The target was the IstB domain protein ATP-binding protein from Streptomyces.

Target sequence: MATAAVADPPGTVPSPSPLPPAPTAPPIPAELEAVLKRMRFPYLRRAAPDVLATARSQRWDPAEVVRILLEEEIKGRDDATRRNHRKQAQLPSGKTFDSWREEDSSIPAPTLHALMTLEWVSRAENLACAGPSGTGKSHLAEALANKAIDEGMKVSWFTLESLTAHLGRATVDNTVSKAVAKITRSDLIIVDDIGMLPSGQAAAEAFYRVIDAAYERRSVIVTSNLHPSGFDSIMPKTLATAAVDRLLHHAHVVLTEGSSLRLTQATTGQGVVPLHQPG

Starting binder sequence: SPFREYIASLEFKTDENYLLNLEIMYKFVKAALKNAGGEQAERYREMLEVLEEEIEKVKRRIAQ

Co-folded model of the target and the binder:
């Protein structure tokens, strides 16, 4: 005998279910927030309200939710590391390869592309870029430095002048070894314009200390004019030669040339377009 | 050549400083030649010849 179903009492019709959660992201539970703070997951914590609300709405697989949240933390940490390294590097102008014009440079494209891989940095090899002023040496060095930072490396930027001043202060404070060690913790060290200062004992010593400390451990980019001013006077010959020999021992060397070399103009009346013509 | 004219345009206070700078330039160009090919290598060899000539001339002046 089939039993008849018992009818529900009148007035007990279930109320309509609450509407689905609004697309706005409610705060995460306090216990979860506390765990994320203890684990030092600030980027995951910031993303969690939106990710969790979307995950509920779209019924994401739990493993996928965990992956997405952890990827937010990874991305945030990587971005923060790059920002910190860029701030510490003290790059002079922020030039990149986006602003590089190959037609304005005498550097062969295969050479440029090999340098852009930065594989030579992982081998603690050096780059020496030498040539007349205005031929793109500092731009190349800064573009490579920015690329290294984008790849997560630590970078330190100096001119020979600023390096000399930095280590000069450390000499007064008896902290030279500590200052050099701190510089050579960077993966890539740039010493720009080694030929642009009056040469002297302090500059030669500062340069040598960094080259010697980095030798076979860290990569150094050096830019130099073939102009004599950086090695022009009083520089100790033995110290200058030793620094250059160590620099060049494991180095890629790029010599830049430019159409803007200031050579003697042609004699008057031959092949010269007048500069001031009446309209 | 543009490099010969560039070298001729340089001014130094002493022959000793001139010689040191020529020797450093020589080291840079010699190192650059190691990885150069074709037309670029020929240009670097020309630069080394100019530098060798100038180094010898300066050494003779200093020896006097």
């Amino acid at each position: 005998m089939a039993t008849a179903a018992v009818a529900d009492p009148p007035g007990t019709v279930p109320s309509p279910s609450p509407l689905p959660p609004a697309p706005t992201a409610p705060p995460i539970p306090a216990e979860l927030e506390a765990v994320l703070k203890r684990m030092r997951f600030p980027y995951l914590r910031r993303a969690a309200p939106d990710v969790l609300a979307t995950a509920r709405s779209q019924r994401w697989d739990p493993a996928e939710v965990v992956r997405i949240l952890l990827e937010e933390e990874i991305k945030g940490r990587d971005d923060a590391t790059r920002r910190n390294h860029r701030k510490q590097a003290q790059l002079p102008s922020g030039k990149t390869f986006d602003s590089w014009r190959e037609e304005d440079s005498s550097i062969p494209a295969p050479t440029l592309h090999a340098l852009m891989t930065l594989e030579w940095v992982s081998r603690a090899e050096n780059l020496a870029c030498a040539g007349p002023s205005g031929t793109g040496k500092s731009h190349l060095a800064e573009a490579l430095a920015n690329k290294a930072i984008d790849e997560g490396m630590k970078v330190s930027w100096f001119t020979l002048e600023s390096l000399t001043a930095h280590l000069g202060r450390a000499t007064v404070d008896n902290t030279v070894s500590k200052a050099v060690a701190k510089i050579t913790r960077s993966d890539l060290i740039i010493v720009d314009d080694i030929g642009m200062l009056p040469s002297g004992q302090a500059a030669a010593e500062a340069f040598y200390r960094v080259i010697d400390a980095a030798y076979e451990r860290r990569s150094v980019i050096v830019t130099s004019n073939l102009h004599p001013s950086g090695f022009d006077s009083i520089m100790p010959k033995t110290l200058a030669t030793a620094a250059v020999d160590r620099l060049l021992h494991h180095a890629h060397v790029v010599l830049t040339e430019g159409s803007s070399l200031r050579l003697t103009q042609a004699t008057t009346g031959q092949g010269v377009v007048p500069l001031h013509q009446p309209g | 050549s543009p490099f010969r004219e560039y070298i001729a345009s340089l001014e130094f206070k002493t022959d000793e400083n001139y010689l040191l700078n020529l020797e450093i330039m020589y080291k840079f160009v010699k190192a650059a030649l190691k990885n150069a090919g074709g037309e670029q290598a020929e240009r670097y060899r020309e630069m080394l010849e100019v530098l060798e000539e100038e180094i010898e001339k300066v050494k003779r002046r200093i020896a006097q």

All structures and outcomes here were computed, with each edit judged from a predicted interface rather than measured.

## Variant 1

Three binder edits came together: I to V at position 24, K to T at 27 and Y to H at 44. In helix 2, I24 and K27 lay against target V244, and K27 formed a salt bridge with D245; Y44, in helix 3, met L255.

With these edits, the binder likely ranked below the incumbent, the starting design. It moved, bringing V24 to target L197 and T27 to L248, while H44 kept L255. Salt bridges from binder K27 and E23 vanished, a plausible cost, though no edit was isolated.

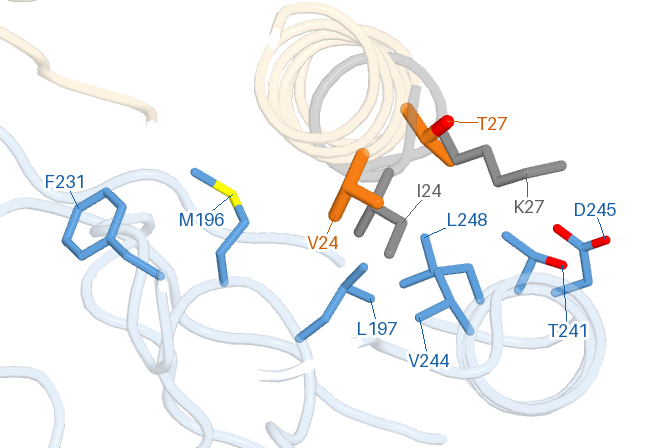
Binder edits I to V at 24 and K to T at 27, with old side chains gray, new ones orange, and target residues including L197, V244, D245 and L248 blue. These views use one predicted model apiece and draw its polar contacts as dashes; the text goes by what most predictions agree on, which may be fewer bonds.

## Variant 2

The edit was E to G at position 5, in helix 1, where the glutamate grazed target L263.

It was predicted to be binding-neutral and was dropped. G5 made no lasting contact, and the binder resettled with its Y6 against target H227. The glutamate had apparently contributed little.

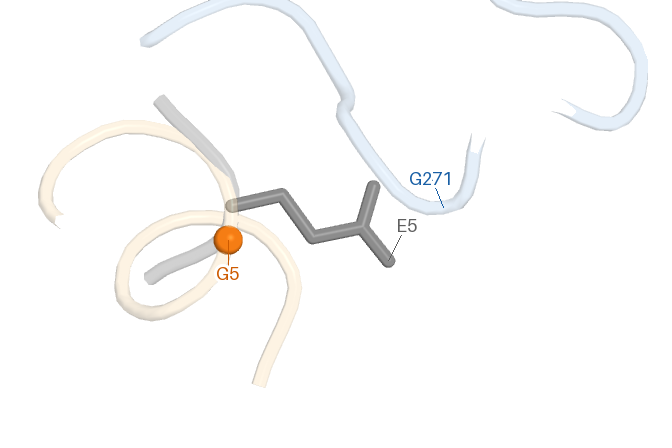
E to G at 5 with target G271, the old binder overlaid on the new pose.

## Variant 3

This variant combined N to H at position 35 with R to Y at 43. N35 brushed target H252, and R43 formed a salt bridge with E257.

The binder came out likely on par with the incumbent, which stayed. H35 lost touch with the target and Y43 only skimmed E257, suggesting that this salt bridge was dispensable.

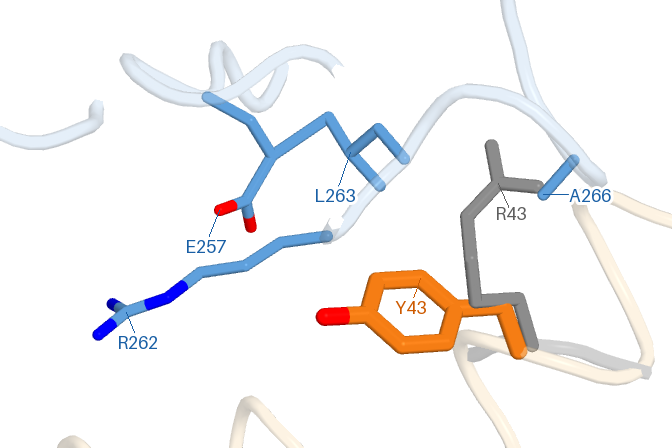
R to Y at 43, with target E257, R262, L263 and A266.

## Variant 4

The edits were E to D at position 11, in the loop, and N to F at 21, in helix 2. The old residues made only glancing contact with target P228 and F231, respectively.

Basically, the pair pushed predicted binding upward and gave a new incumbent. F21 nestled against target M196, P228 and F231, while D11 merely grazed D232. As the binder shifted, its N17 and the backbone of K13 hydrogen-bonded to target D232. A ring covering a hydrophobic patch seemed the likelier cause, though the edits were not separated.

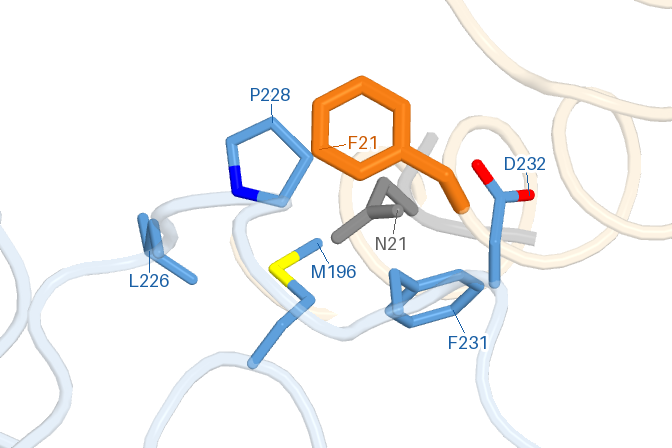
N to F at 21, with target M196, L226, P228, F231 and D232.

## Variant 5

I to V at position 24 returned alone. The isoleucine now rested against target M196 and L197.

One would expect this variant to bind about as tightly as the incumbent, and it was not kept. Valine reached both residues, so either branched hydrophobe seemed sufficient.

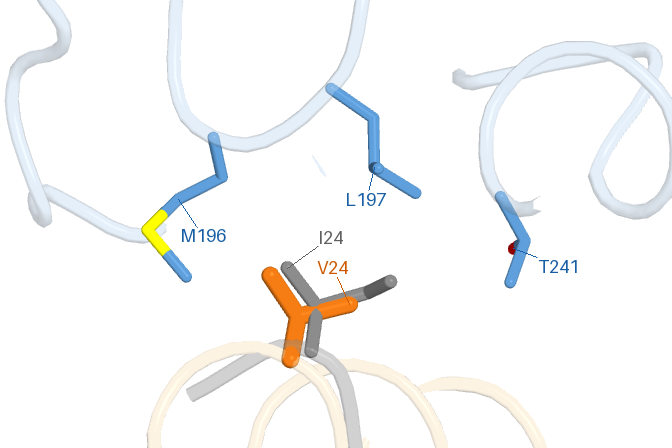
I to V at 24, with target M196, L197 and T241.

## Variant 6

Next came L to F at position 20, where the leucine met target L197, F231 and K237.

With phenylalanine, the binder likely ranked alongside the incumbent, which remained. The ring kept those partners and added M235; perhaps leucine already covered the useful surface.

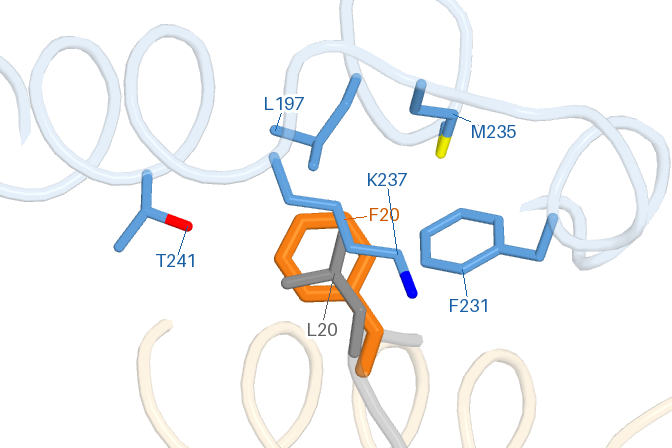
L to F at 20, with target L197, F231, M235 and K237.

## Variant 7

Helix 1 received P to S at position 2 and Y to F at 6. P2 had no stable partner, and Y6 lightly touched target L226 and P228.

The pair was computed to be binding-neutral and was set aside. S2 stayed free and F6 still brushed L226, so the tyrosine hydroxyl appeared unimportant.

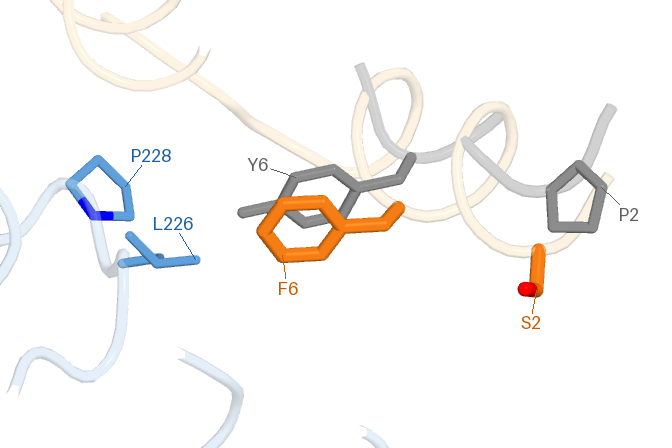
Y to F at 6 and P to S at 2, with target L226 and P228.

## Variant 8

The edits were F to W at position 21 and N to Q at 35. F21 sat against target M196, P228 and F231, while N35 skimmed A251, H252 and V253.

Predicted binding stayed level, leaving the incumbent in place. W21 added a hydrogen bond to the target's L226 backbone, and Q35 bonded to H252 and the A251 backbone. Binder F12 and K13 lost contacts with target F231 and D232, possibly offsetting those gains.

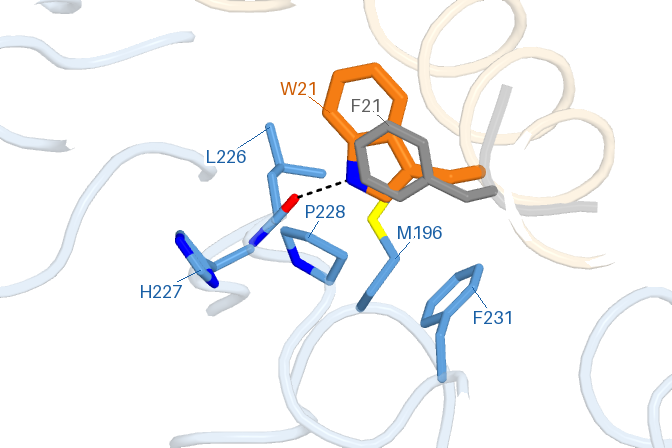
F to W at 21, with target M196, L226, P228 and F231.

## Variant 9

Here F to W at position 21 accompanied Y to F at 6. F21 occupied the same hydrophobic patch, and Y6 grazed target L226 and P228.

Basically, these edits left predicted binding unmoved, and neither was kept. F6 lost contact, and W21 again bonded to the L226 backbone. That bond may only have repaid the cost of stripping water from the indole.

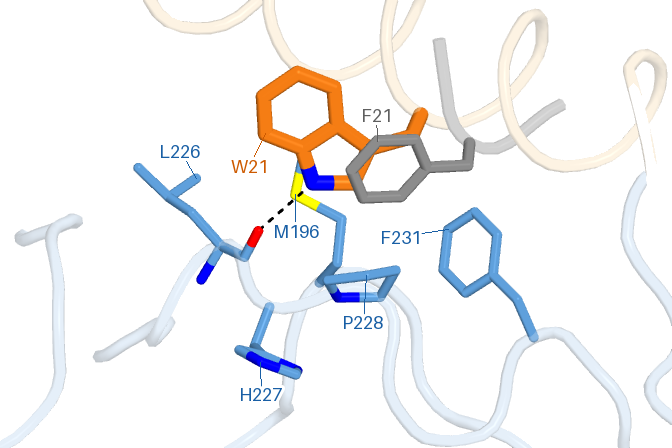
F to W at 21, with target M196, L226, H227, P228 and F231.

## Variant 10

The sole edit was L to F at position 10, a loop residue leaning on target P228.

One would expect this variant to bind more tightly, and it became the incumbent. F10 retained P228 and reached H227. Aromatic rings stack well against proline and histidine, which probably explained the gain.

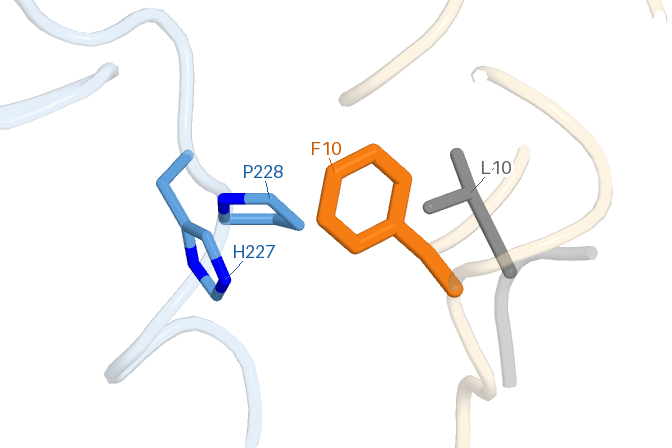
L to F at 10, with target H227 and P228.

## Variant 11

Y to F at position 6 was paired with E to K at 39. Y6 brushed target N225 and L226; E39, in helix 3, had no regular partner.

With both edits, the binder likely ranked level with the incumbent, which stood. F6 grazed L226 and K39 stayed unengaged, presumably too peripheral for the charge reversal to matter.

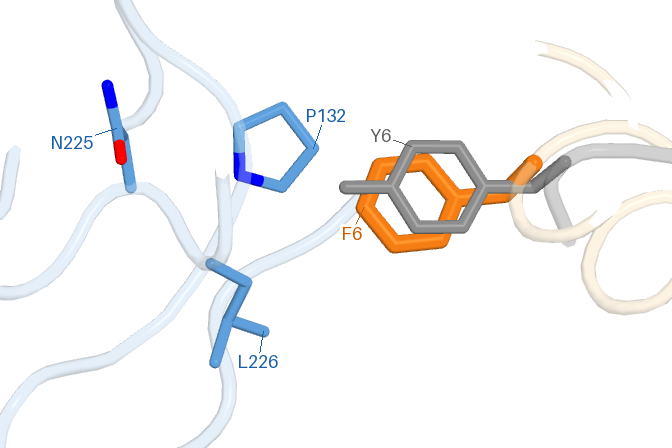
Y to F at 6, with target P132, N225 and L226.

## Variant 12

This variant carried P to S at position 2, F to W at 21 and A to I at 31. P2 was free, F21 met target M196, P228 and F231, and A31, in helix 2, touched V253.

The combination was a predicted gain for binding and became the incumbent. I31 spanned target L248, H252 and V253, W21 bonded to the L226 backbone, and S2 remained free. Binder Y6 also settled against target P132 and L226. Since the other edits had appeared in neutral variants, fuller packing by isoleucine was a reasonable but unisolated explanation.

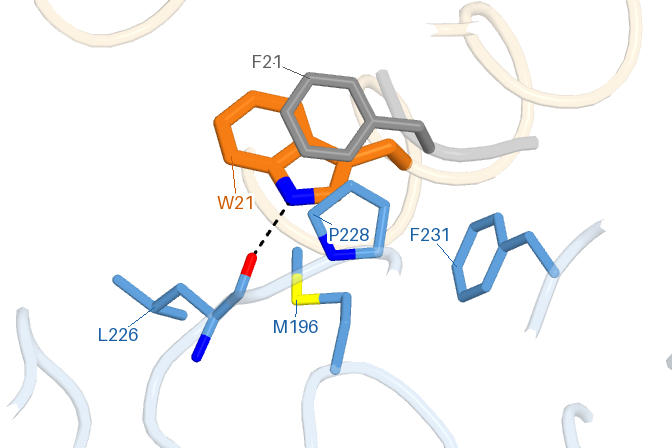
F to W at 21, with target M196, L226, P228 and F231.

## Variant 13

The edits were F to L at position 10, W to H at 21 and I to A at 31. F10 had covered target H227 and P228; W21 had engaged M196, P228 and L226; and I31 had met L248, H252 and V253.

The binder was likely far looser than the incumbent and was discarded. L10 disengaged, H21 met M196 and F231 but lacked the backbone bond, and A31 kept only V253. Shrinking all three probably removed too much hydrophobic contact.

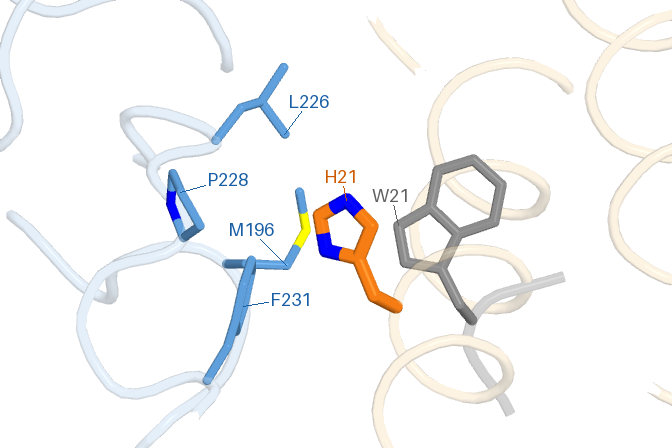
W to H at 21, with target M196, L226, P228 and F231.

## Variant 14

F to L at position 10 came with D to E at 11 and R to K at 43. F10 lay against target H227 and P228, D11 was unengaged, and R43 paired with E257.

Basically, these edits pushed predicted binding downward, so the incumbent stayed. K43 preserved the salt bridge and E11 grazed target D232, but L10 no longer reached H227. Losing the ring was the likeliest cause, consistent with variant 10.

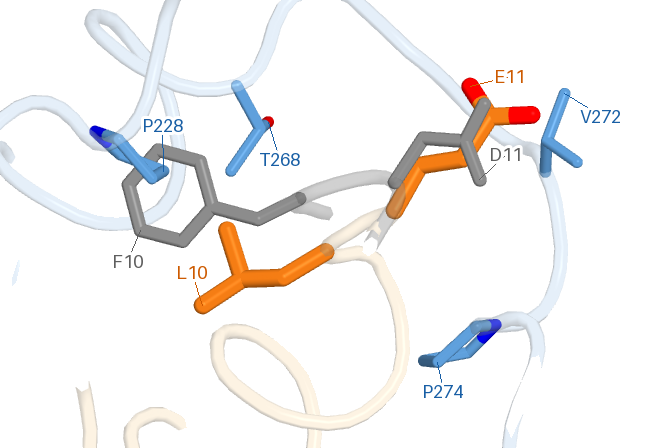
F to L at 10 and D to E at 11, with target P228, T268, V272 and P274 and the old binder overlaid on the new pose.

## What the target wanted

Variant 12 was best overall, predicted to bind far better than the start, and carried S2, F10, D11, W21 and I31.

Final binder sequence: SSFREYIASFDFKTDENYLLWLEIMYKFVKIALKNAGGEQAERYREMLEVLEEEIEKVKRRIAQ

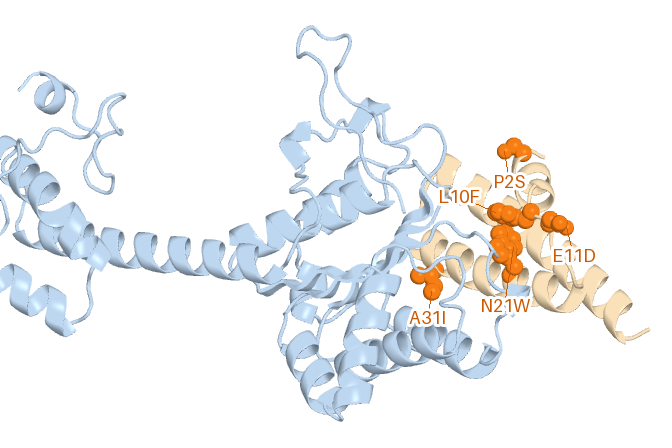
The final complex, with the target pale blue, the binder pale orange and changed side chains as orange spheres.

The predictions favored an aromatic at binder position 10 against target H227 and P228, F or W at 21 against M196 and P228, and probably isoleucine at 31 against L248, H252 and V253. Hydrophobes completed the surface, with L or F serving at 20, I or V at 24, and the untested F28 against target L226 and L248. Around it, binder K13 and N17 engaged target D232, and K27 paired with D245.

Edits at 2, 5, 6, 35, 39 and 43 showed no clear benefit. The predictions argued against shrinking 10, 21 and 31 together and, less certainly, against giving up the charge at 27.